Mutating a minibinder against receptor-type tyrosine-protein phosphatase S

The target was a fibronectin type-III domain of human receptor-type tyrosine-protein phosphatase S: SPKNFKVKMIMKTSVLLSWEFPDNYNSPTPYKIQYNGLTLDVDGRTTKKLITHLKPHTFYNFVLTNRGSSLGGLQQTVTAWTAFN

The starting design was a 90-residue minibinder: MQRKVFDKILKFIYSQGEYIKAKAIAKDVDEDGNFEIFVDTDKFVAVIVIDEKGNIITFSVYLSNEGSYRGIKVKNVKEFVKEFKKVLAN

Computed backbone of the complex, before any changes:
């Protein structure tokens, strides 16, 4: 599983999320980020994702997991309030 | 025009590598077709977004020592370079 999932920057309608590669990352696998009932597939070779088209001043809960995982890998969760207009 | 602007910005940022000491410079394309550049350092985080017409529609900076975000409006690559150098000088 990726490590150190966190919010790097909060903007009005976007949030920049970041993480680190797992130890012993020999075969990169895709991740997914789930928020507000949506699922976004993320390339396993990346460590950042700008989540866009969010509502201003709104609470979001972001969950990062390995793609296809239902019970296997660690899930990491971060939260953010988007900024005022 | 989009790729040309993106390449100029990215080349400039890489040319500043000694000053930036970046932990990561990352690139992506969003769902709207915008090109994205992320610069992550111990001192600041920057997000640059370039639309399909080559406009720099986002240049946002988080300065670790200020604890705040700032959007910087730039009309072109020349203005971006000028403003980015100000960020480096902090």
């Amino acid at each position: 599983s990726p490590k150190n999932f966190k919010v790097k920057m909060i903007m009005k309608t976007s949030v920049l999320l970041s993480w680190e590669f797992p130890d012993n990352y020999n075969s990169p696998t895709p991740y997914k980020i789930q928020y507000n009932g949506l699922t976004l597939d993320v390339d396993g070779r990346t460590t950042k994702k700008l989540i866009t088209h969010l509502k201003p001043h709104t609470f979001y809960n972001f969950v990062l997991t390995n793609r296809g995982s239902s019970l296997g890998g660690l899930q990491q969760t971060v939260t953010a309030w988007t900024a005022f207009n | 025009m989009q790729r040309k602007v993106f390449d100029k910005i990215l080349k400039f940022i890489y040319s500043q590598g000694e000053y930036i000491k970046a932990k990561a410079i990352a690139k992506d394309v969003d769902e709207d077709g915008n090109f994205e550049i992320f610069v992550d350092t111990d001192k600041f985080v920057a997000v640059i977004v370039i639309d399909e017409k080559g406009n720099i529609i986002t240049f946002s900076v988080y300065l670790s020592n200020e604890g705040s975000y700032r959007g910087i409006k730039v009309k072109n690559v020349k203005e971006f370079v000028k403003e980015f150098k100000k960020v480096l000088a902090n």

The site lay mostly on target strands, where hydrophobic Met9, Ile10, Leu16 and Leu50 mixed with positively charged Lys8, Lys48 and Lys49, bordered by Met11 and His53 in loops. All structures and binding effects here were computed, not observed. Each candidate was compared with its parent, the best design so far.

The first candidate was E36N + Y62K. The binder's Glu36, on strand 2, grazed target Leu50, and Tyr62, on strand 4, rested against target Met9. Introducing the pair was predicted to lower binding sharply. No reliable bound structure emerged, perhaps because a charged lysine is a poor substitute for an aromatic ring beside methionine.

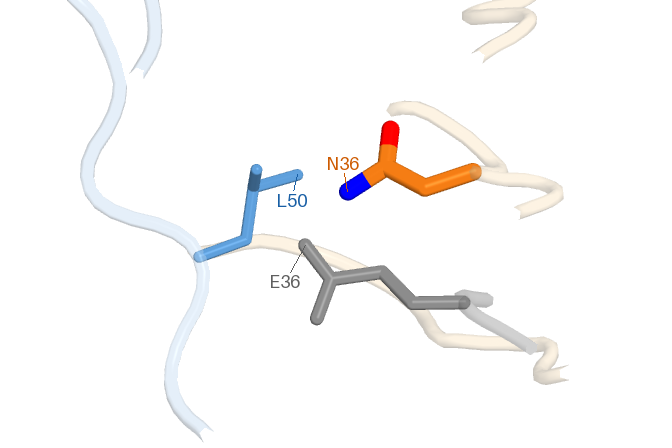
E36N near target Leu50, with the old side chain gray, the new one orange and the target blue. In every panel, a dashed line is a polar contact in that particular model; the discussion ignores those that don't recur across predictions.

E31D + E36R changed Glu36 again and shortened the binder's Glu31, a loop residue salt-bridged to target Lys49. The expected effect on affinity was strongly detrimental. The binder's placement was uncertain, but a shorter acid might miss the lysine, and arginine might repel it.

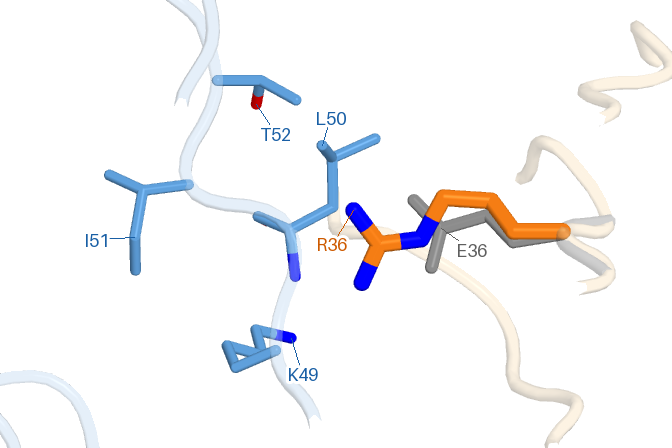
E36R, overlaid on the parent's pose, with target Lys49, Leu50, Ile51 and Thr52.

E31P + V61E replaced the same bridging glutamate and the binder's Val61, which brushed target Met9 from strand 4. This variant was predicted to bind less avidly than the parent. Its contacts were unresolved, though proline cannot form a salt bridge and may have constrained the loop.

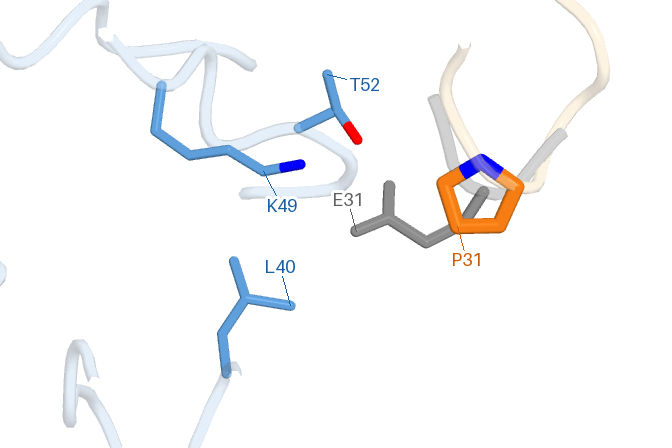
E31P, overlaid on the parent's pose, with target Leu40, Lys49 and Thr52.

In A24S + V45I, the binder's loop residue Ala24 had skimmed target Lys48, while Val45, on strand 3, had lain against target Lys8 and Met9. On this prediction, binding would be about the same, so the parent stayed. Ser24 hydrogen-bonded to Lys48 and Ile45 kept the Lys8 contact, but both Ile45 and the binder's Val47 lost their packing with Met9. Gain and loss may have cancelled.

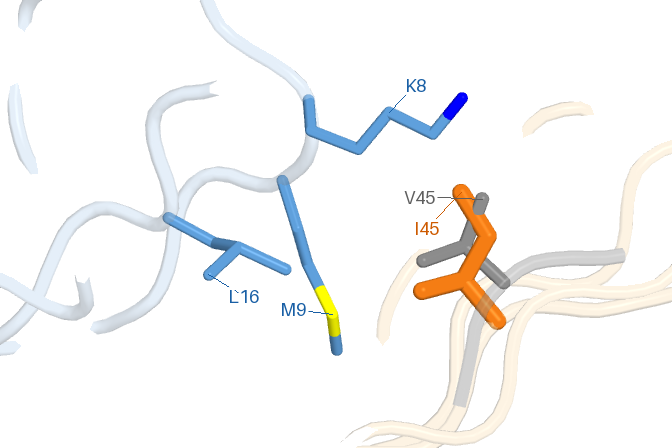
V45I with target Lys8, Met9 and Leu16.

D28N + Y62F altered the binder's Asp28, on strand 1 and lightly touching target Lys49, and Tyr62, against target Met9. Modelling suggested these mutations might render the binder far less potent. No dependable pose explained why, but Asp28's charge or Tyr62's hydroxyl may have mattered.

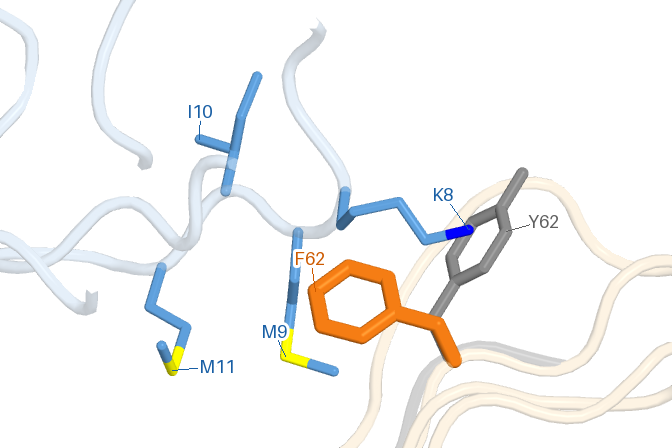
Y62F, overlaid on the parent's pose, with target Lys8, Met9, Ile10 and Met11.

E31D + V45E shortened the acid paired with target Lys49 and replaced the valine against target Lys8 and Met9. Per the model, this probably impaired recognition. The geometry was unclear; a strained salt bridge or a charge beside hydrophobic Met9 could have been responsible.

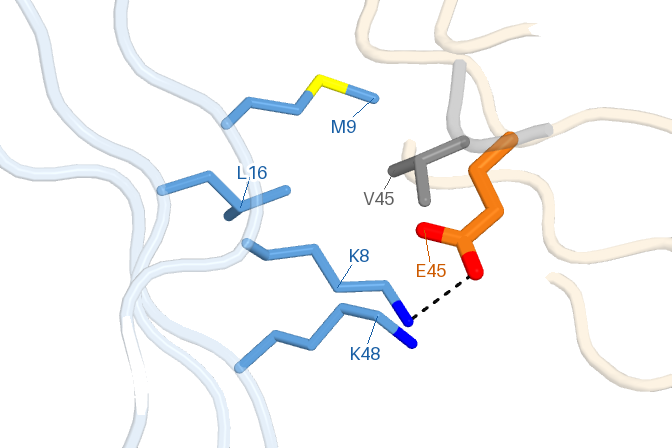
V45E with target Lys8, Met9, Leu16 and Lys48.

D28L + S60A changed light contacts: the binder's Asp28 with target Lys49, and Ser60, on strand 4, with target Met9 and Met11. Introducing them was predicted to lower binding greatly. No convincing complex formed, and such faint original contacts did not explain the drop.

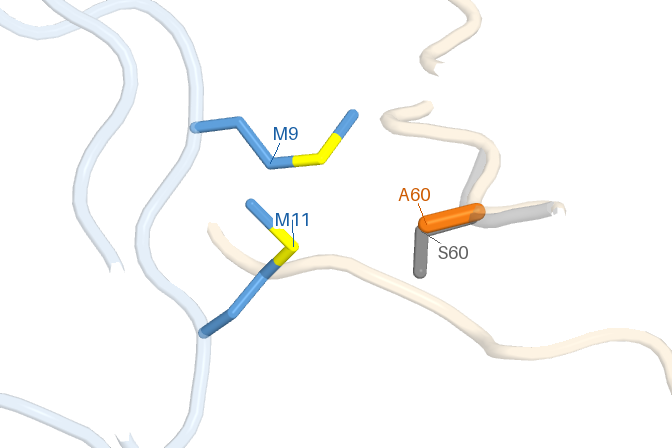
S60A, overlaid on the parent's pose, with target Met9 and Met11.

E31I + D40N replaced the binder's Glu31, paired with target Lys49, and Asp40, which bridged target Lys8 and Lys48 from strand 2. The computed effect on affinity was severely detrimental. The binder could not be placed reliably, plausibly because neither new side chain offered the lysines a negative charge.

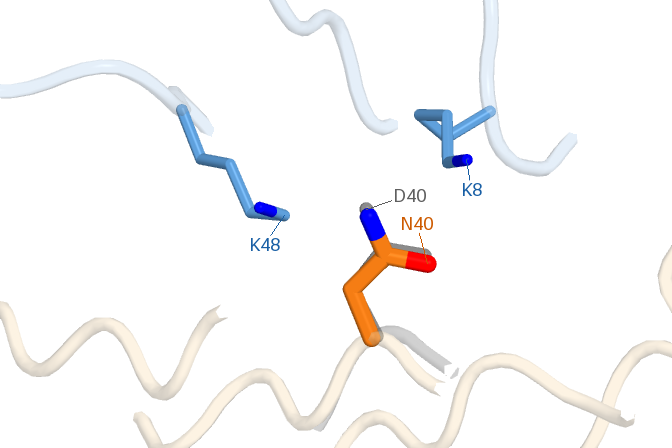
D40N, overlaid on the parent's pose, with target Lys8 and Lys48.

D28Q + Y69I changed the binder's Asp28, near target Lys49, and Tyr69, which covered target Met9 and Ile10 from strand 5. The variant was expected to bind far less avidly than the parent. Its pose was uncertain, but branched isoleucine may have failed to replace the ring's broad face.

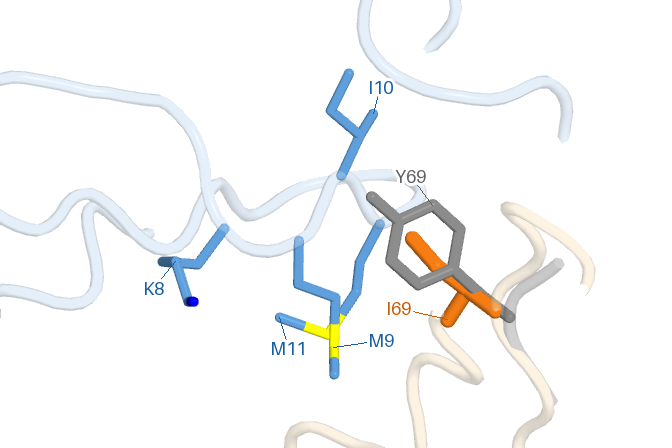
Y69I, overlaid on the parent's pose, with target Lys8, Met9, Ile10 and Met11.

E31Q + D40Q put glutamines in place of the acids bridging target Lys49, Lys8 and Lys48. On this prediction, binding would be much weaker. No contacts could be trusted, but the result suggested that hydrogen-bonding ability could not stand in for charge.

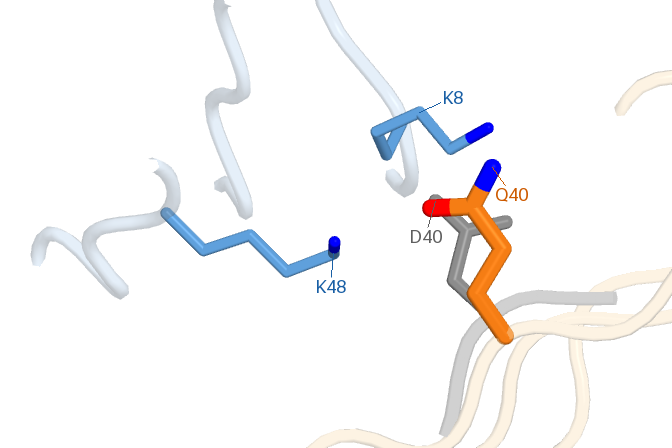
D40Q, overlaid on the parent's pose, with target Lys8 and Lys48.

Y62L + Y69E replaced both binder tyrosines lying against target Met9. The calculation indicated that this might leave the binder far less potent. No settled pose appeared, possibly because the methionine had lost its aromatic cover and gained a charged neighbour.

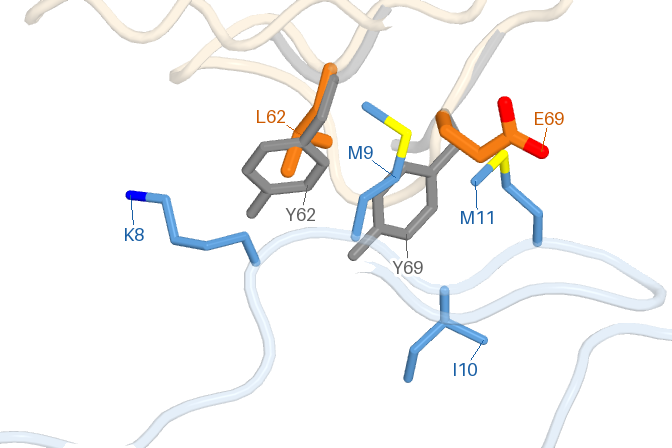
Y62L + Y69E, overlaid on the parent's pose, with target Lys8, Met9, Ile10 and Met11.

E36N + T58M changed the binder's Glu36, grazing target Leu50, and Thr58, on strand 4 with no consistent target contact. Per the model, this probably enhanced recognition greatly, and the candidate became the parent. Asn36 still only grazed Leu50, but Met58 packed against target Met11, and the binder's Asp28 gained a salt bridge to target Lys49. The long, flexible methionine plausibly extended the hydrophobic interface, although neither mutation was tested alone.

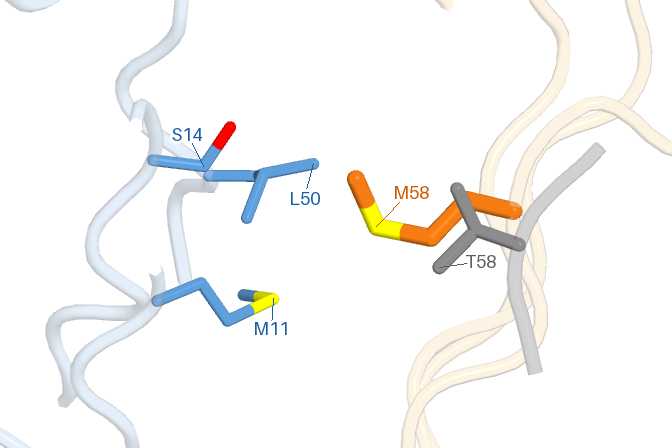
T58M with target Met11, Ser14 and Leu50.

On that parent, N36A + S60A trimmed binder residues that brushed target Leu50, Met9 and Met11. Introducing the alanines was predicted to lower binding steeply. No reliable structure showed why, though a second large loss involving S60A hinted at a role for the serine hydroxyl.

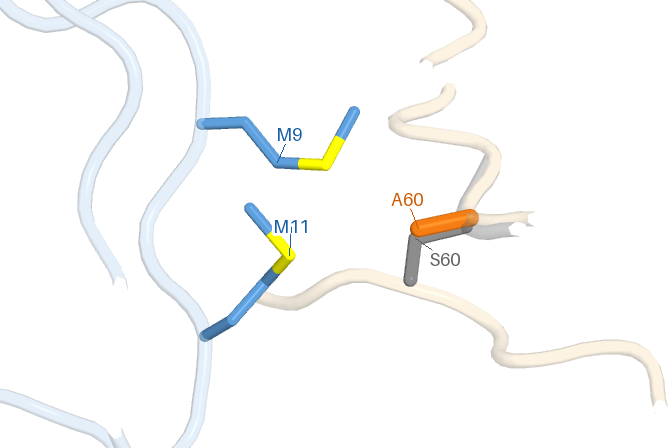
S60A, overlaid on the parent's pose, with target Met9 and Met11.

D32E + D40F changed the binder's loop residue Asp32, hydrogen-bonded to and nestled against target His53, and Asp40, bridging target Lys8 and Lys48. The expected effect on affinity was strongly detrimental. Contacts were unresolved, but phenylalanine cannot form salt bridges, and the longer glutamate may have fitted His53 poorly.

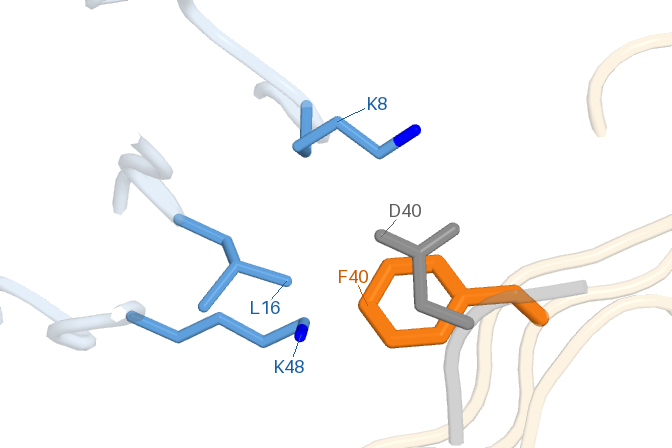
D40F with target Lys8, Leu16 and Lys48.

D28I + Y69F replaced the binder's Asp28, now bridging target Lys49, and Tyr69, now against target Met9 and Met11. The variant was predicted to bind far less avidly than the parent. Without a trustworthy pose, the missing charge and the missing hydroxyl both remained possible causes.

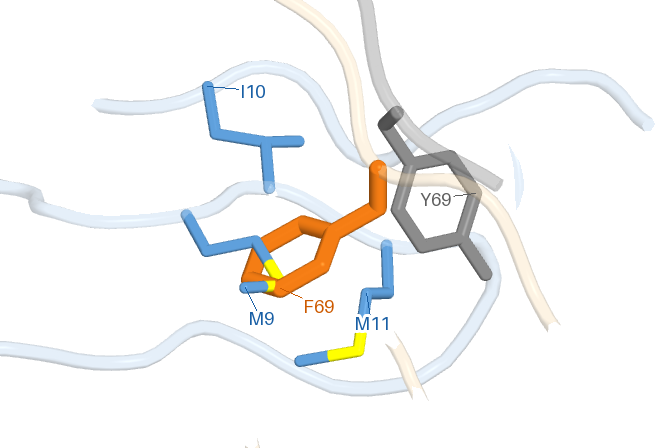
Y69F, overlaid on the parent's pose, with target Met9, Ile10 and Met11.

K23D + A26S changed the binder's Lys23, in a loop, and Ala26, on strand 1, neither in regular contact with the target. On this prediction, binding would be stronger, and both mutations were kept. Asp23 made no lasting contact and Ser26 only brushed target Lys48, which explained little. Swapping a positive charge for a negative one may have suited the lysine-rich site from a distance.

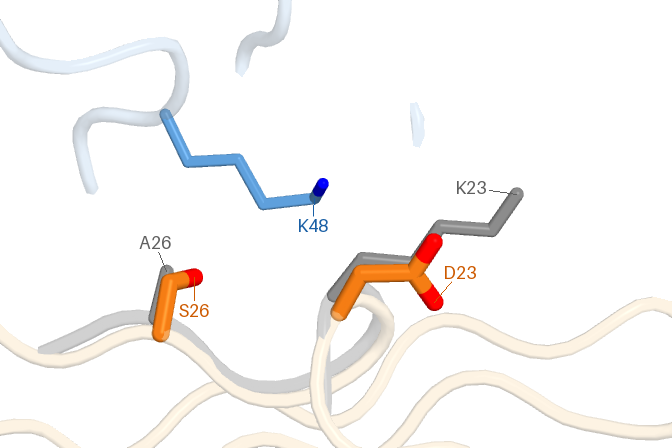
K23D + A26S with target Lys48.

The best design overall carried K23D + A26S + E36N + T58M. Its interface was confidently modelled, and it was predicted to bind far better than the start.

Its sequence was: MQRKVFDKILKFIYSQGEYIKADAISKDVDEDGNFNIFVDTDKFVAVIVIDEKGNIIMFSVYLSNEGSYRGIKVKNVKEFVKEFKKVLAN

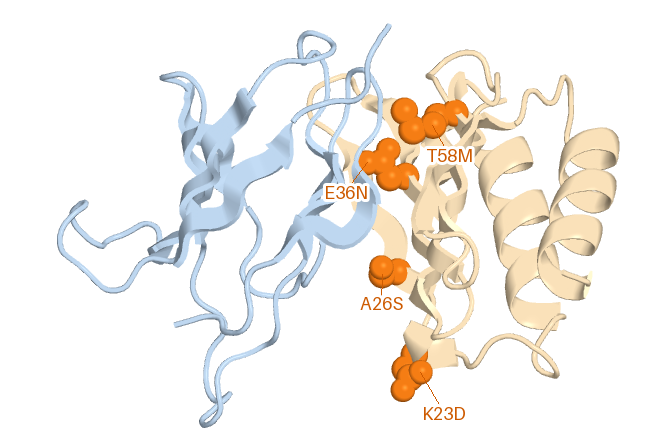
The final complex, with the target pale blue, the binder pale orange and the side chains of K23D + A26S + E36N + T58M as orange spheres.

The predictions favored a hydrophobic sheet flanked by acids. On the binder, Val45, Val47, Tyr62 and Tyr69 surrounded target Met9, Phe38 lay against target Leu16, Lys48 and Leu50, and a long nonpolar side chain, Met58, reached target Met11. Among the binder's acids, Asp28 and Glu31 paired with target Lys49, Asp40 with target Lys8 and Lys48, and Asp32 hydrogen-bonded to target His53.

The predictions disfavored candidates that neutralized or resized those acids, added positive charge at the interface, put charge beside target Met9, trimmed the binder's Ser60 to alanine, or replaced either tyrosine, even with phenylalanine. Because mutations always came in pairs, the overall pattern was firmer than any single position: acids facing the target's lysines, and aromatic or nonpolar side chains covering its methionines.